A phenylalanine sits among the helices of a four helix bundle protein from unclassified Acidobacteriota, beside a tryptophan and ringed by charged side chains. This patch is the target for a 69-residue minibinder. All structures and binding outcomes here are computational estimates, and none has been measured.

Target sequence: MASTKPRDLRERTFLFARDIVAFCMAMSRTAGAQRQIAGQLLRAGTSVGANAEEAKASFGRRDFAYRNAVVLREARESKFWLRLIRACGLADPNAVEPLLAEANELVGIYTATVRTAKEPAPQGPPSGEQKRNRATGSSDPDGK

Starting binder: MSDEEAAAEALRVLLEGPDAVPDPDVLREFVRALLEDPERMLEVLDGSSLSPEERRRGRRLIEEIIRER

Modelled complex:
């Protein structure tokens, strides 16, 4: 069997979501904290996959940064829940550790991606007043 | 151990802390308190010495628990 992780982030995040689903279904069989925490992890982990699919379809630098920031947020939340599950002994460590390792790697990847996407344009000084539109009022829409 | 002590220790370690983790029984008590009274956990978070980023992340997590209730 291939031991290497997929190079394509799209496939990698989909496989993460798949593995999160299987893990959460198993954990949910135990009522109480296990079921409740599994629900939270399920939402966050599947959102990593779903938003990573949306991020690859981005329509510009601002849209790309926004969509990847959502993936990053969900990956960090997934990591939090997995760390809590491990720390509290709420699931088999052999099931938790691979997921936690992958969540941690995804956080690193998307941290760098978001940082790069938010850097100012490298071109010389703008000739116009573009910054004012961005600085006022409510948040921008999804960047479409 | 008090809910406040458990919450502060657990949140710091789990959000941005090192690989060391507290006693599992302390963390289980924290989990019970968090799921049963997440509004109190927001108060603990706000009174903590966590960084602004850590508090924002913790707040989002707790607010999602409240939303799902």

The phenylalanine is the target's Phe80, and the binder's first helix covers it with Leu11, Leu14 and Leu15. The second helix lies against a mostly nonpolar stretch that includes target Ile37, Leu84 and Ala87. The fourth meets target Trp81 and a polar rim rich in arginine and glutamate. Each candidate is built on the current lead, the best design so far, and compared with it.

Leu61Ile scores above the starting design and becomes the current lead. In the binder's fourth helix, either side chain rests against target Glu77, Phe80 and Trp81. Since the partners are unchanged, the gain may come from shape: isoleucine branches closer to the backbone and could fit this aromatic surface more snugly.

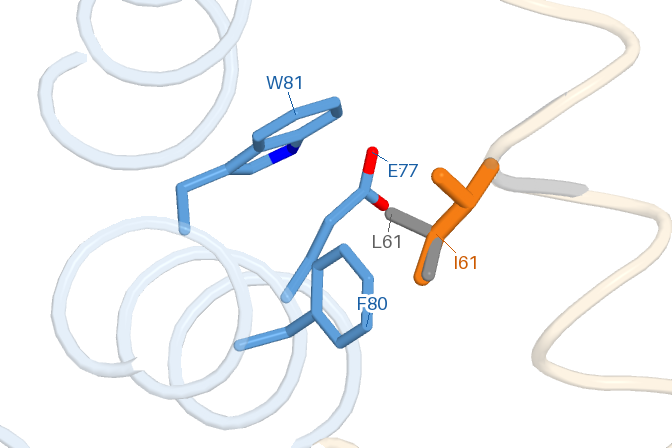
Leu61Ile with target Glu77, Phe80 and Trp81, the old binder overlaid on the new pose, with the old side chain gray, the new one orange and target residues blue. These views use one predicted model apiece and draw its polar contacts as dashes; the text counts only contacts that most of the models share.

With Glu64Tyr, predicted binding is far weaker. The binder's glutamate lies along target Arg43 and forms a salt bridge with it, whereas the tyrosine version cannot be placed reliably. The charge is gone, but the trouble could instead be a bulky ring on this polar rim.

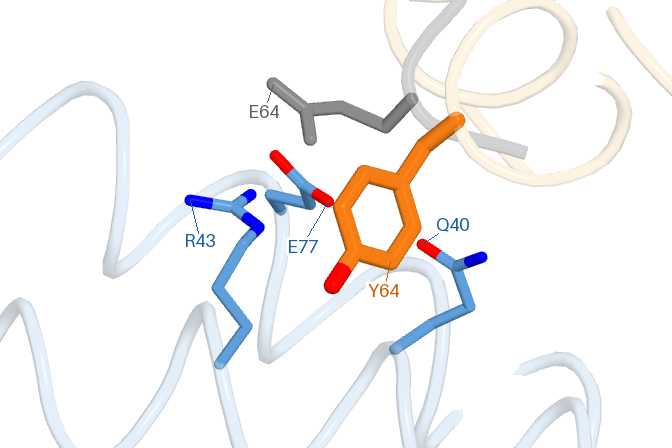
Glu64Tyr beside target Gln40, Arg43 and Glu77.

Leu14Phe + Glu16Thr + Arg57Lys is strongly disfavored by the calculation. In the current lead, Leu14 nestles against target Phe80, Arg83 and Leu84, Glu16 has no stable partner, and Arg57 touches target Arg76 despite their like charges. No dependable complex emerges. Crowding at position 14 is plausible, though the substitutions cannot be judged separately.

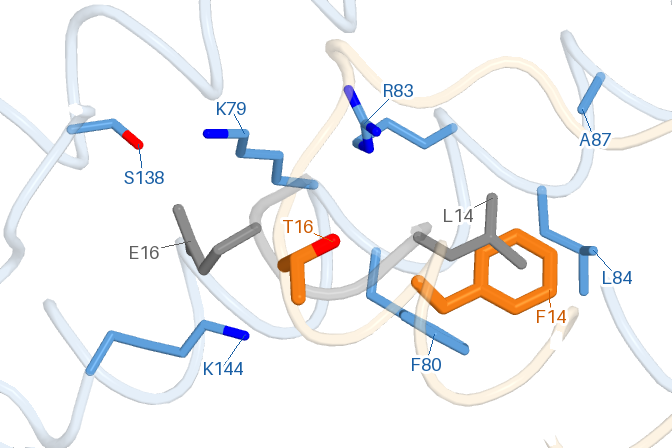
Leu14Phe and Glu16Thr overlaid on the earlier pose, near target Lys79, Phe80, Arg83 and Leu84.

Val13Lys + Pro22Phe scores far below the current lead. Binder Val13 hydrogen bonds to target Arg83 through its backbone, while Pro22 sits in a loop without lasting target contact. Lysine could offer the same backbone bond, so contacts alone do not explain why the binding mode becomes uncertain. Either change might disturb the binder's local shape.

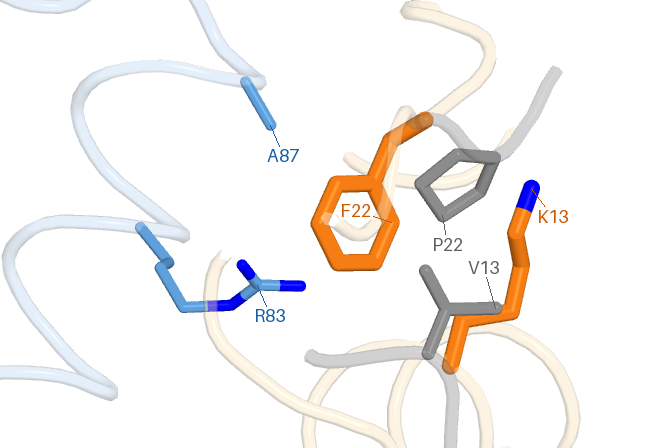
Val13Lys and Pro22Phe superimposed on the earlier pose, with target Arg83 and Ala87.

The modelled interaction gets much weaker with Leu27Tyr. This second-helix leucine rests on the target's small Ala87 and Cys88 side chains, and its replacement leaves no trustworthy arrangement. A longer, rigid ring with a polar tip probably suits that close nonpolar contact poorly.

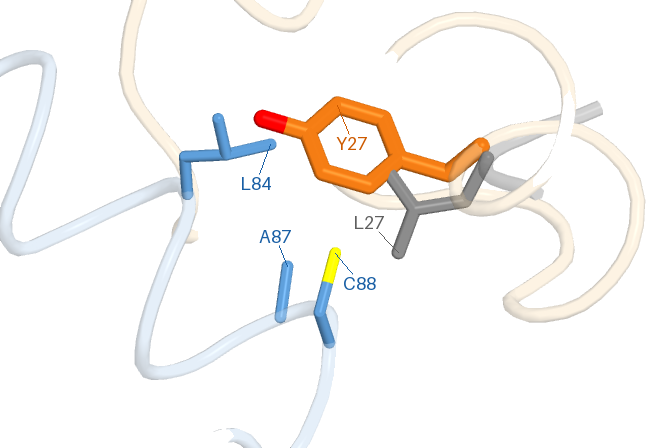
Leu27Tyr laid over the earlier pose, facing target Leu84, Ala87 and Cys88.

For Glu16Gln, predicted affinity is far lower. Binder Glu16 pairs with target Arg76 in the starting design but has no persistent contact in the current lead, and the candidate has no well-defined pose. The contacts leave this unexplained, although a negative charge might help at a distance near so many arginines.

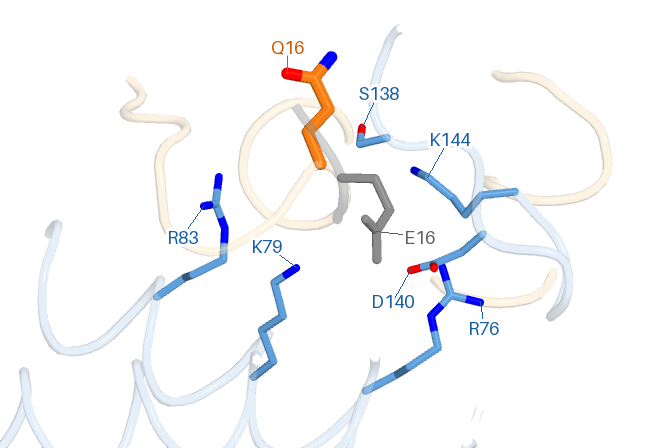
Glu16Gln overlaid on the earlier pose, with target residues including Arg76, Lys79 and Arg83.

Arg60Phe scores about level with the current lead and is not kept. Both side chains lean on target Arg73 from the fourth helix. Phenylalanine removes a close pairing of positive charges, so that repulsion seems either to cost little or to be offset by something else arginine provides.

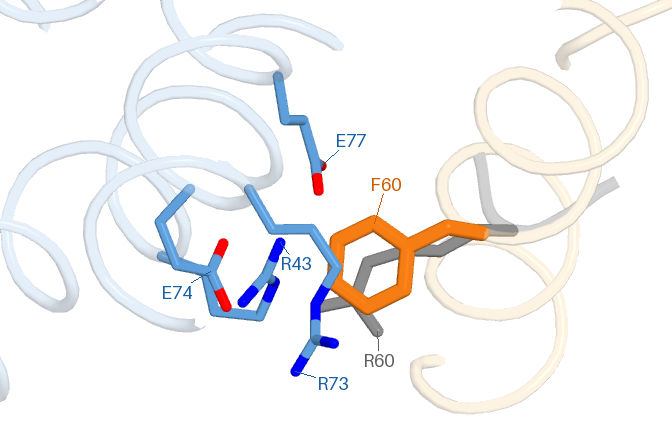
Arg60Phe among target Arg43, Arg73, Glu74 and Glu77.

Ala33Val + Ser49Asp + Glu64Ser is favored by the calculation, and all three substitutions carry forward. Binder positions 33, in the second helix, and 49, in a loop, have no consistent target contact before or after. Position 64 trades its salt bridge with target Arg43 for a hydrogen bond to Gln40. The credit cannot be assigned, but the bridge is dispensable here, which suggests that tyrosine's earlier problem was bulk.

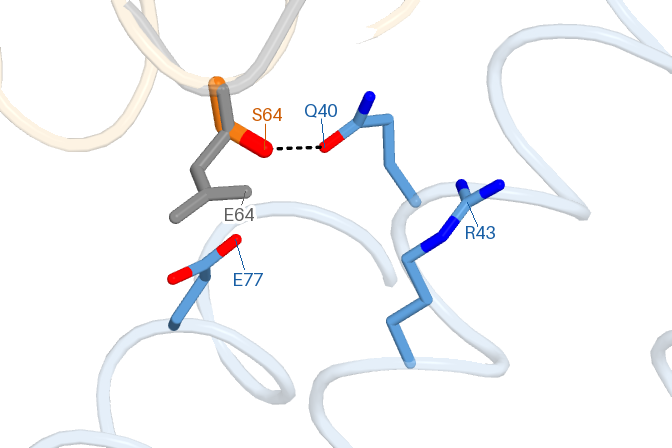
Glu64Ser with target Gln40, Arg43 and Glu77.

Leu27Val + Leu35Gly makes predicted binding much weaker. These second-helix leucines cover separate patches: Leu27 meets target Leu84, Ala87 and Cys88, and Leu35 meets target Ala33, Gln36 and Ile37. The candidate finds no convincing placement. Both changes remove nonpolar surface, and glycine may also loosen the helix.

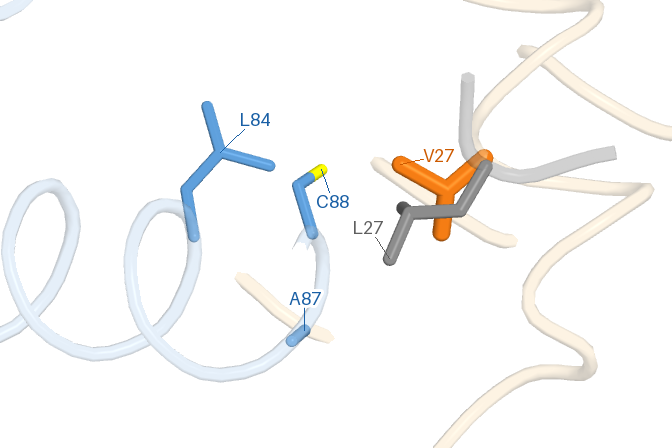
Leu27Val superimposed on the earlier pose, beside target Leu84, Ala87 and Cys88.

Predicted affinity is essentially unchanged by Glu53Asp, so the glutamate stays. Either acid forms a salt bridge from the fourth helix to target Arg76, whose flexible side chain can presumably accommodate the shorter partner.

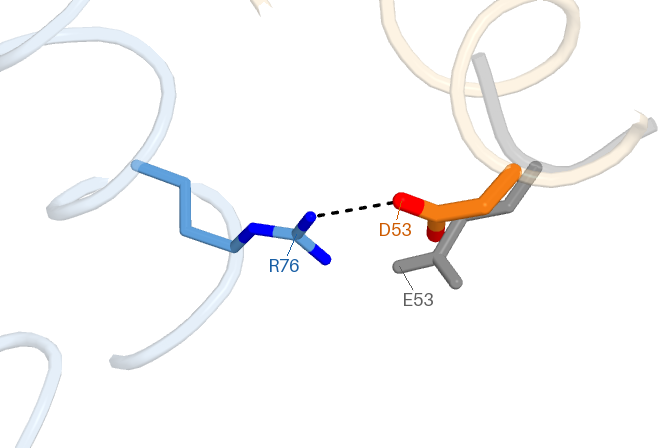
Glu53Asp opposite target Arg76.

With Ala7Leu + Glu68Arg, the modelled interaction gets much stronger, and this candidate becomes the current lead. Binder Glu68 only grazes target Gln40 and Arg43, whereas Arg68 lies against Arg43. Despite their like charges, arginines can associate through their flat ends and long stems. Position 7, in the first helix, has no regular target contact either way, but binder Phe30 now reaches target Phe80. The binder may have settled differently, through either substitution or both.

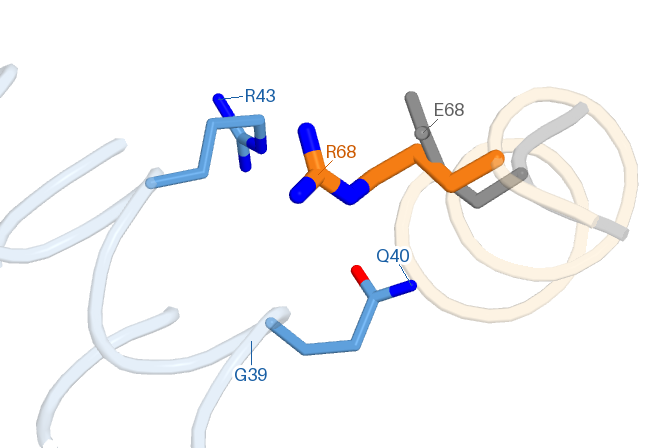
Glu68Arg alongside target Gly39, Gln40 and Arg43.

Leu14Tyr + Phe30Tyr + Ile61Leu is heavily disfavored by the calculation. All these binder positions touch target Phe80 in the current lead, with Leu14 and Phe30 also against Leu84. The new complex is too uncertain to read. Hydroxyl groups may be costly to bury in this greasy center, and the candidate also undoes the earlier gain at position 61.

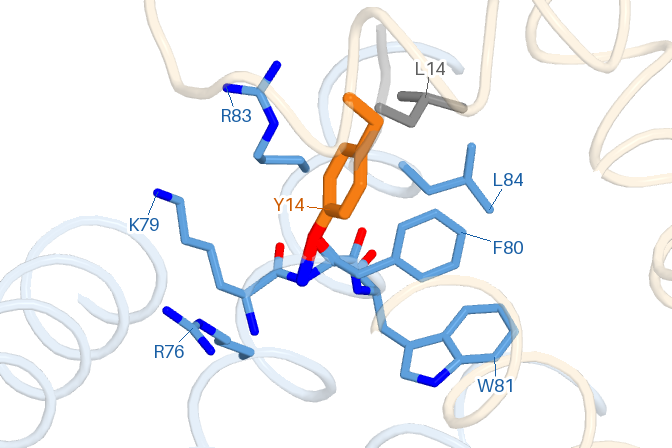
Leu14Tyr with target residues including Phe80, Trp81, Arg83 and Leu84.

Leu27Trp + Arg60Asn + Ser64Val scores far below the current lead. Tryptophan keeps the contact with target Ala87 and Cys88 and adds Leu84. However, Asn60 gives up the salt bridge that Arg60 now makes with target Glu74, and Val64 merely brushes Gln40 and Glu77, without serine's hydrogen bond. Elsewhere, binder Leu11 and Phe30 leave target Phe80, and binder Glu53 loses target Arg76. Such scattered losses suggest that the whole binder shifts.

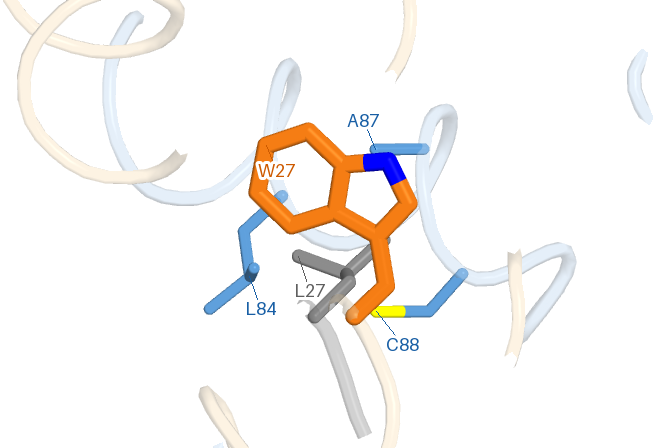
Leu27Trp against target Leu84, Ala87 and Cys88.

Predicted affinity is lower with Leu34Phe. The second-helix leucine touches target Trp81, and phenylalanine reaches Phe80 as well. Meanwhile, the binder's own Phe30 loses its contact with Phe80, so the new ring appears to gain its place at a neighbor's expense.

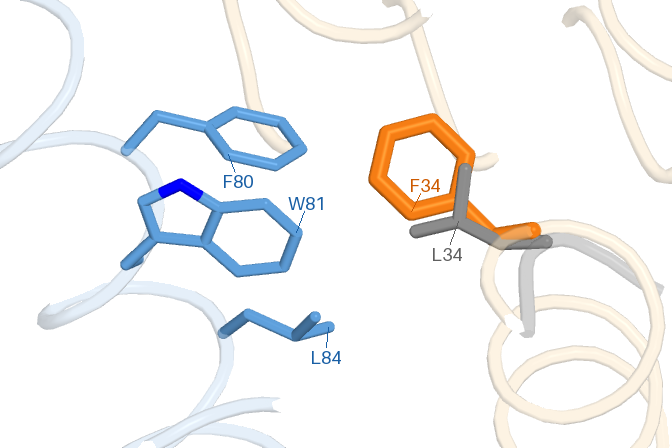
Leu34Phe near target Phe80, Trp81 and Leu84.

For Pro18Phe + Leu35Ala + Gly58Ala, the modelled interaction gets far weaker. In the current lead, loop residue Pro18 makes a backbone hydrogen bond to target Arg83, Leu35 covers target Ala33, Gln36 and Ile37, and Gly58 has no steady partner. The candidate's placement is unresolved. Trimming Leu35 is a possible cause, as is reshaping the loop.

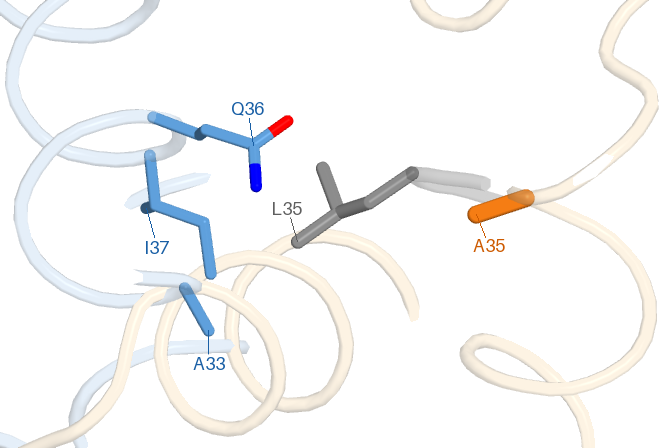
Leu35Ala laid over the earlier pose, with target Ala33, Gln36 and Ile37.

Leu15Pro + Leu27Phe gives much weaker predicted binding. Binder Leu15 normally rests on target Phe80, and Leu27 on Ala87 and Cys88, but this pair yields no reliable complex. Proline may distort the first helix, and phenylalanine again puts a ring where tyrosine alone was disfavored.

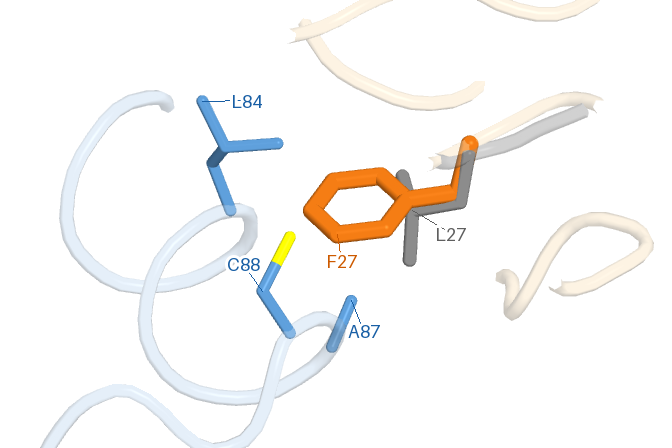
Leu27Phe overlaid on the earlier pose, next to target Leu84, Ala87 and Cys88.

The best design overall carries Ala7Leu + Ala33Val + Ser49Asp + Leu61Ile + Glu64Ser + Glu68Arg. Its predicted binding is far stronger than that of the starting design, and its interface is modelled with confidence.

Final binder: MSDEEALAEALRVLLEGPDAVPDPDVLREFVRVLLEDPERMLEVLDGSDLSPEERRRGRRIIESIIRRR

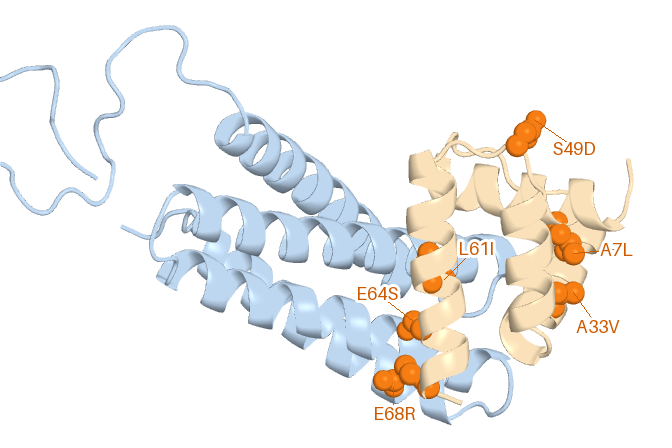
The final complex, with the target pale blue, the binder pale orange and side chains that differ from the start as orange spheres.

Against this target, the predictions favor a closely fitted nonpolar center over Phe80, Trp81 and Leu84. The binder supplies it with Leu11, Leu14, Leu15, Phe30, Val31, Leu34, Ile61 and Ile65, with isoleucine preferred to leucine at 61. Leucines at 27 and 35 extend the cover toward target Ala87 and Ile37, and every candidate replacing either scores far lower, though usually with other substitutions present.

Around that center, the favored binder offers target Arg83 backbone hydrogen bonds from positions 13, 14 and 18. Its Asp19 pairs with target Arg83 and Arg86, and either acid at 53 pairs with Arg76. A small polar serine at 64 meets target Gln40 and a long arginine at 68 meets Arg43, though each arrived as part of a group. Position 60 tolerates phenylalanine, while glutamate is strongly preferred to glutamine at 16. The predictions argue against tyrosine at 27 or 64 and phenylalanine at 34 and, less directly, against aromatic rings at 14, proline at 15 or a shortened side chain at 35.